The target is the YtzH-like protein: MTLNVSNQLALLSDILDEQHGECCASISECQQIGRLVQSILDQEQITDEQLLTILPEIYNYGRQGEYAQSLPNHVSSNKNNIRHWINAIEQTNLE

The starting antibody Fv, numbered sequentially along each chain: VH: QVQLVQSGAEVKKPGASVKVSCKASGYTFTDYFIHWVRQAPGQGLEWIGYIFPVVGKTYYNQKFKNRVTMTRDTSTSTAYMELSRLRSEDTAVYYCARTAVNTGTPSYAFDIWGQGTTLTVSS VL: DIQMTQSPSSLSASVGDRVTITCKASQSVLWDGNNYLNWYQQKPGKAPKLLIYAASNLQSGVPSRFSGSGSGTDFTLTISPVQAEDFATYYCQQARSFPRTFGAGTKLELK

Predicted starting complex, target first:
């Protein structure tokens, strides 16, 4: 049983927003990002072009974070990307 | 170091199918999308679709949707593209390519390409 | 679909020249401050090679004589000065929308 895709996208956005704010970056959050993206993409419901473009990048970000030597540096070097991804997710969920 | 190596040239008759392979090395195969692009003789480049290897999610150009199937084998780091009901206009070089990610400026450019697989479809 | 129109379709140049290739998108490829426009070089019998990503960023290992500019719908690739190894076909490509689409190419030939 999988969560509703809209709820999964909202959760993904929340995790990214917390990392963007620098409060809660952790290895387990990076793993959760990877699992969420896999779950979202595994559902054939996703046809939105913007999501199909950004989800692979978010997946890679989570994977790189799992193995980063410095998770704070990983987050900070991706701050502009994280904002971009959050904007894309929110634009899609409003529609 | 980072490379995509494709299977060899194919000659097919109209109505047949072809399956082209694309083996990745030098990077984590499941972390990157693989796209397929073709180029007819003397022509430009045409995007066919992509596969995301970790889950096998695909997205196809509507032009090919009913004739193309993209798959992968994560244990061998290999992507495949199968094109069915071949026509003479499918004669082309078929490339696999990896999408660049996390470059600091989003682009989704194809940073690594396979060497190409020539398909000839003739009676 | 976003159509990409390149001009010219071909041009002749000498080593040392400055050449300019243009690419026009039928719809803007700018989103959230990023231009999803990439340039590739292709030599006969070879796969395309990435030159410029996101309109103006030079790919690693690409000489600084290549540069890209533009935003939205209008983009330019400049080669200055042209070298012997630069005679090839050049393609622009948009990555804003699916399907990904390429320009028809510009062939740069030795004069």

Every structure and every effect on binding described here comes from computation, not from experiment.

What does light W31Y, a smaller aromatic in CDR-L1, do to the starting design?

Prediction: The mutant is less likely to bind, by the model, and the start remains the incumbent, the best design so far. Light W31 lies against the target's Q50, H84, N87 and A88. The tyrosine mutant cannot be placed reliably, perhaps because a single ring covers too little of that patch.

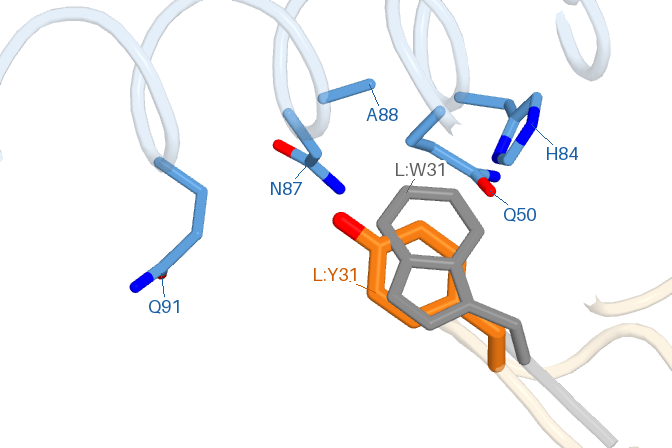
Light W31Y beside target Q50, H84, N87 and A88, with the old side chain gray, the new one orange and target residues blue. Throughout, dashed lines are the polar contacts of just the one model drawn; the text follows the consensus of the predictions, so the two can differ.

How does heavy V55Y, in CDR-H2, fare?

Prediction: It is expected to hurt badly. The compact valine rests against target Q38, on a helix. With tyrosine the model finds no convincing arrangement, which suggests little room for a large ring.

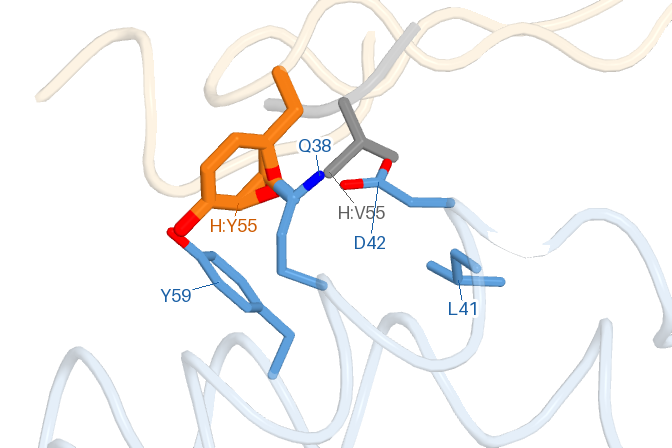
Heavy V55Y with target Q38, L41, D42 and Y59.

What about lengthening a polar side chain in CDR-L3 with light S97Q?

Prediction: Predicted affinity is about the same, and the incumbent stays. Serine only grazes target E49, and glutamine does likewise, so the extra reach seems to go unused.

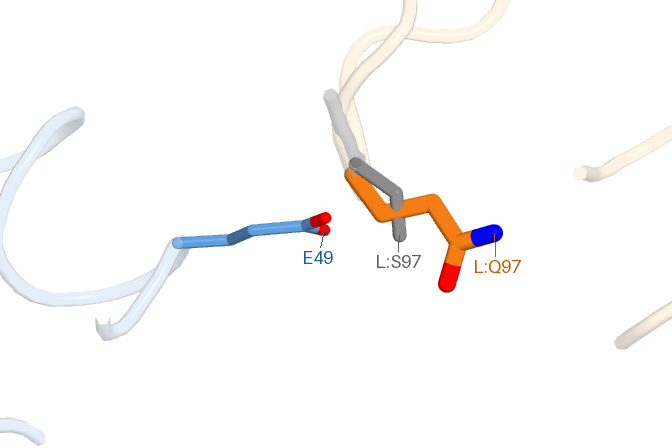
Light S97Q beside target E49.

What happens when heavy N102T, in CDR-H3, comes with light D32Y, in CDR-L1?

Prediction: The pair is expected to hurt and is dropped. Heavy N102 hydrogen-bonds to target N60, and light D32 to target H84 and N87. A shorter threonine or a bulky tyrosine could disrupt these bonds, but the mutant's structure is uncertain and neither edit can be singled out.

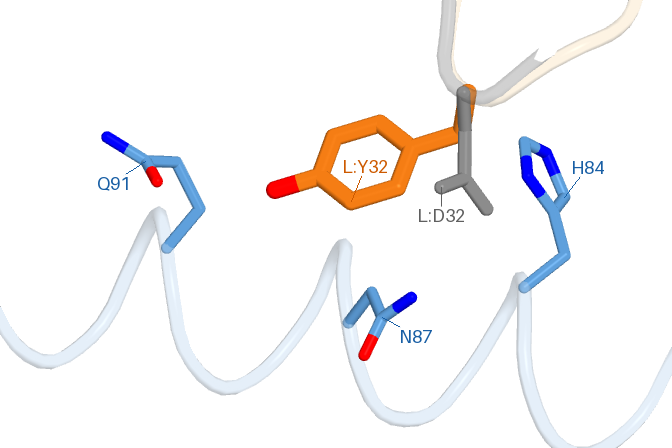
Light D32Y, laid onto the earlier design's pose, with target H84, N87 and Q91.

And if two tyrosines go together, through heavy Y32I in CDR-H1 and heavy Y108H in CDR-H3?

Prediction: Predicted affinity is higher, and this mutant becomes the incumbent. Heavy position 32 only brushes target N60, before and after. Heavy H108 keeps the tyrosine's contact with target T53 and its hydrogen bond to E57, though it no longer packs against E57. Elsewhere, heavy D31 gains contact with target Y59. The smaller ring may make the same bond with less crowding, but the credit belongs to the pair.

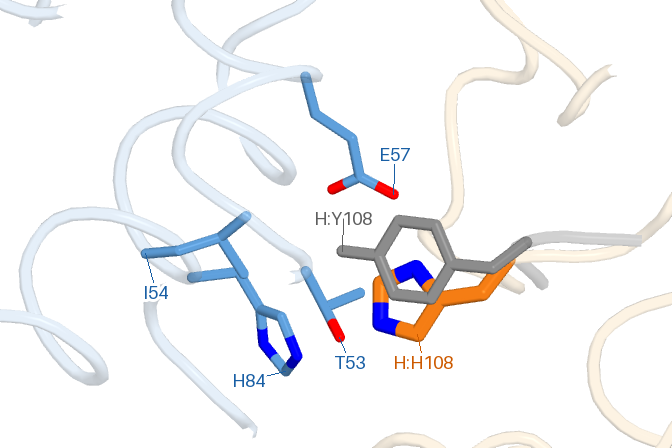
Heavy Y108H with target T53, I54, E57 and H84.

What follows from combining heavy P106S, in CDR-H3, with light W31H?

Prediction: By the model, this mutant is far less likely to bind than the incumbent. Heavy P106 sits against target H84, while light W31 now covers target Q50, N87 and A88 and hydrogen-bonds to Q91. No dependable complex emerges for the mutant. Serine may loosen the loop and histidine offers less surface, though their effects cannot be separated.

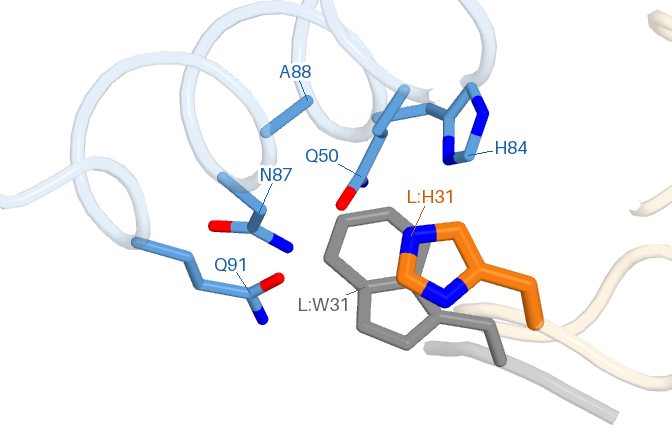
Light W31H with target Q50, H84, N87, A88 and Q91.

What does a positive charge in CDR-H2 do, as in heavy Y50R?

Prediction: Predicted affinity is much lower. The tyrosine makes only glancing contact with target L52, and the mutant has no trustworthy placement, so the contacts do not explain a loss this large. Possibly the ring supports neighbouring loops, or a charge sits poorly beside leucine.

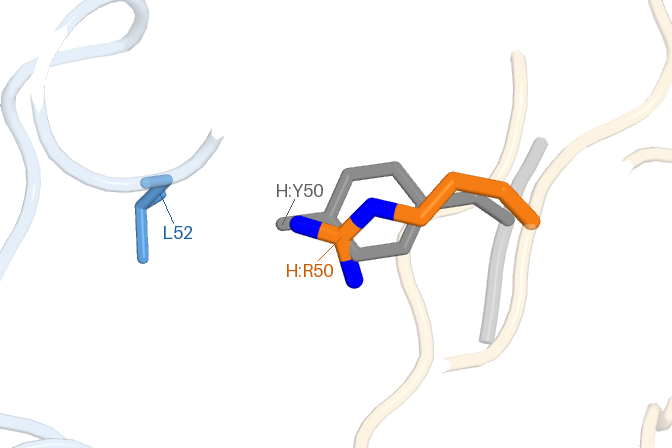
Heavy Y50R beside target L52.

How does a short acid compare with tryptophan in light W31D?

Prediction: The edit is expected to hurt, so tryptophan stays. Aspartate hydrogen-bonds to target Q50 but gives up the packing against Q50, N87 and A88 and the bond to Q91. Light D32 also stops packing against target H84, although the backbone of heavy D31 gains a bond to target N60. Taken with light W31Y, this suggests that broad coverage matters most here.

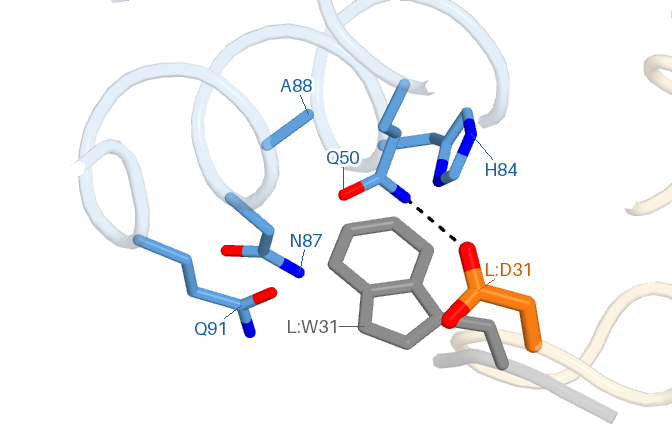
Light W31D with target Q50, H84, N87, A88 and Q91.

What comes of removing a charge from CDR-H1 with heavy D31T?

Prediction: Binding becomes far less likely, by the model. Threonine keeps contact with target Y59 and R63, and adds packing and a hydrogen bond with N60. It cannot, however, form the aspartate's salt bridge to target R63. That charge pair appears to be worth more than the added contacts.

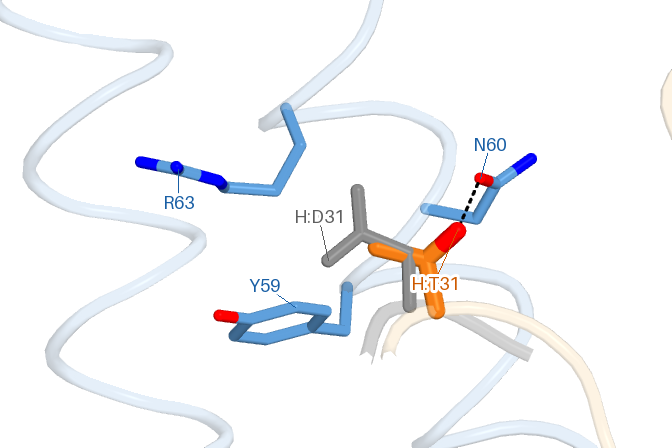
Heavy D31T with target Y59, N60 and R63.

What if heavy D31I is paired with heavy Y59R, in CDR-H2?

Prediction: Together they are expected to hurt greatly, and the incumbent stands. Isoleucine cannot form the salt bridge with target R63, and arginine replaces a tyrosine that hydrogen-bonds to target E49 and leans on L52. The model settles on no clear binding mode. The loss agrees with heavy D31T, but either edit could contribute.

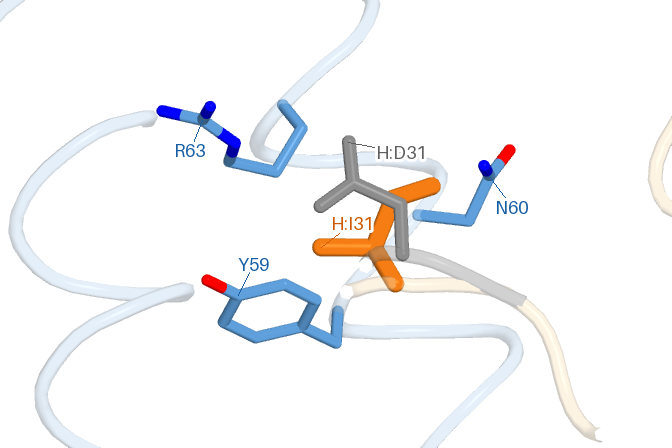
Heavy D31I, laid onto the earlier design's pose, with target Y59, N60 and R63.

Where do heavy F52N, in CDR-H2, and light R96G, in CDR-L3, take the design?

Prediction: To a far lower predicted affinity. Heavy F52 covers a hydrophobic patch of target L41, P56 and Y59, and light R96 hydrogen-bonds to target Q50. Asparagine seems a poor match for that patch, and glycine has no side chain to make the bond. With the mutant's geometry unresolved, the blame cannot be divided.

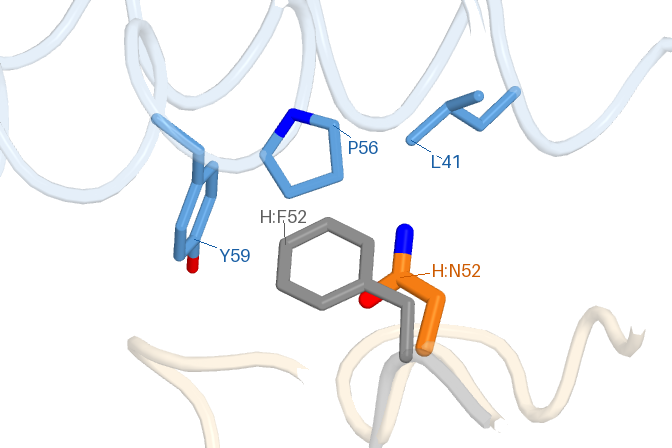
Heavy F52N, laid onto the earlier design's pose, with target L41, P56 and Y59.

What is the effect of light Y36R, in CDR-L1?

Prediction: The model makes this mutant much less likely to bind. Light Y36 hydrogen-bonds to target H84 in the starting design but has no lasting target contact in the incumbent, so lost contacts do not account for the drop. The mutant cannot be positioned with confidence; a long, charged side chain may simply be hard to accommodate here.

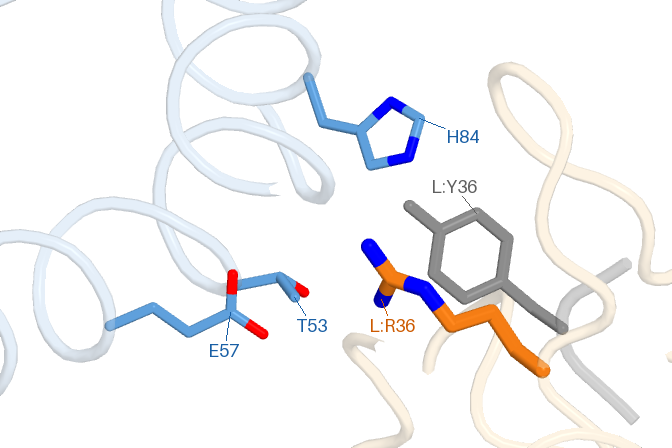
Light Y36R with target T53, E57 and H84.

And light Y36F, at the same position?

Prediction: This edit is expected to help, and it joins the incumbent. Without the hydroxyl, the ring settles against target H84. Light W31 loses its hydrogen bond to target Q91 and light D32 its packing against H84, apparently an acceptable price. Of the residues tried here, the nonpolar ring seems to suit the histidine best.

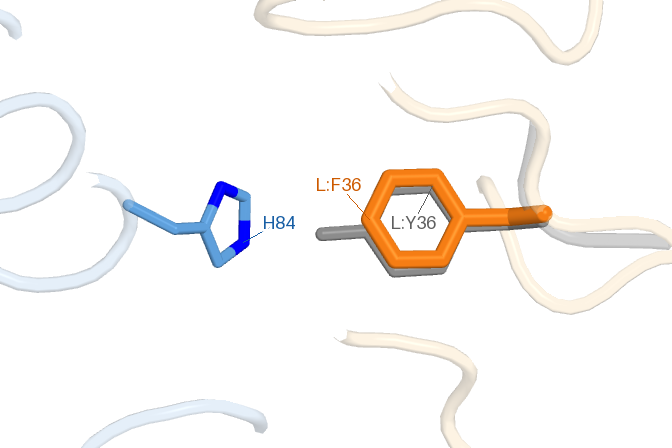
Light Y36F beside target H84.

What does heavy V54H, a polar ring in CDR-H2, bring?

Prediction: Lower predicted affinity, so valine is kept. Histidine retains the valine's packing against target Q38 and Y59 and hydrogen-bonds to both. Yet heavy K57 loses its salt bridge to target E44, and light D32 its hydrogen bond to target H84. The larger residue may shift the whole binder, trading distant contacts for local ones.

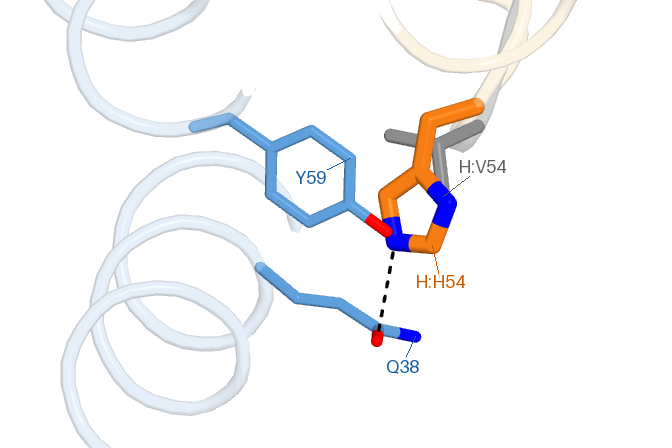
Heavy V54H with target Q38 and Y59.

How does the design respond when heavy F33T takes a ring out of CDR-H1?

Prediction: It is far more likely to bind, by the model, and the mutant is the new incumbent. Phenylalanine touches target T53 and P56, whereas threonine touches only P56. Meanwhile heavy Y50 now packs against target L52, and light D32 regains its packing against target H84. A plausible reading is that the bulky ring keeps other parts of the interface from closing.

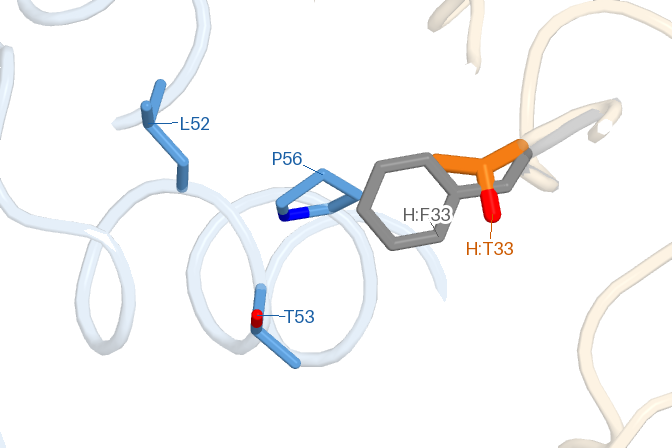
Heavy F33T with target L52, T53 and P56.

What about exchanging a charge for a ring with light R96Y?

Prediction: Predicted affinity is essentially unchanged, and the edit is not kept. In this incumbent the arginine merely skims target Q50, and tyrosine finds no consistent partner. Light D32 loses its hydrogen bond and packing with target H84, and the contacts do not explain why that costs so little.

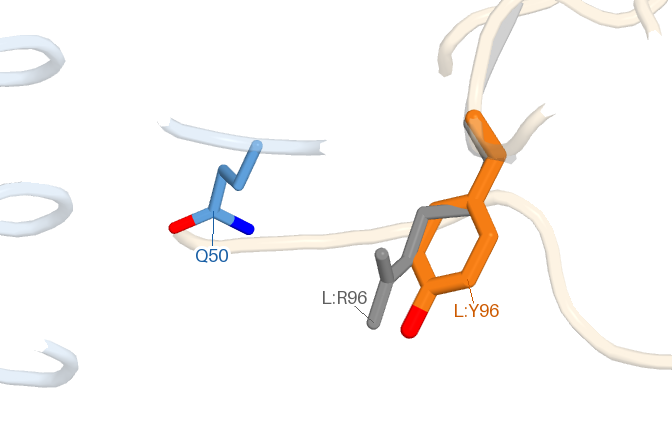
Light R96Y beside target Q50.

The best design overall carries heavy Y32I, F33T and Y108H with light Y36F, and its predicted affinity is far higher than the start's: VH: QVQLVQSGAEVKKPGASVKVSCKASGYTFTDITIHWVRQAPGQGLEWIGYIFPVVGKTYYNQKFKNRVTMTRDTSTSTAYMELSRLRSEDTAVYYCARTAVNTGTPSHAFDIWGQGTTLTVSS VL: DIQMTQSPSSLSASVGDRVTITCKASQSVLWDGNNFLNWYQQKPGKAPKLLIYAASNLQSGVPSRFSGSGSGTDFTLTISPVQAEDFATYYCQQARSFPRTFGAGTKLELK

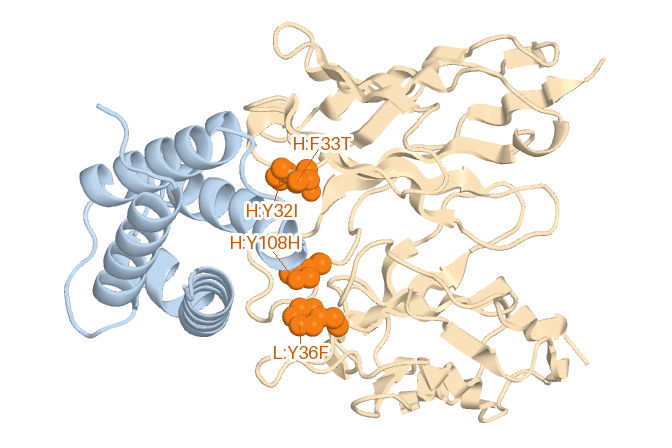
The whole final complex, with the target pale blue, the binder pale orange and the side chains that differ from the start as orange spheres.

What, then, does this target want from a binder? On the heavy chain, the predictions favor an acid at position 31 to pair with target R63, a small residue such as threonine at 33 against P56, and compact valines at 54 and 55 beside target Q38, L41 and Y59. They favor keeping heavy Y50 against target L52. Heavy F52 on the hydrophobic patch, heavy Y59 on target L52, heavy P106 on target H84 and heavy H108 bonded to target E57 also belong to the preferred interface, though the evidence for each comes from paired edits.

On the light chain, the predictions favor the broad ring of W31 across target H84, N87 and A88, and the nonpolar ring of F36 against H84. Light D32, changed only as part of a pair, supplies a salt bridge to target R83 and hydrogen bonds to H84 and N87.

They argue against arginine at heavy 50 or light 36, bulky rings at heavy 33, 54 or 55, a smaller residue at light 31 and a neutral one at heavy 31. In these models, a new hydrogen bond does not make up for a lost salt bridge or a broad patch of lost packing.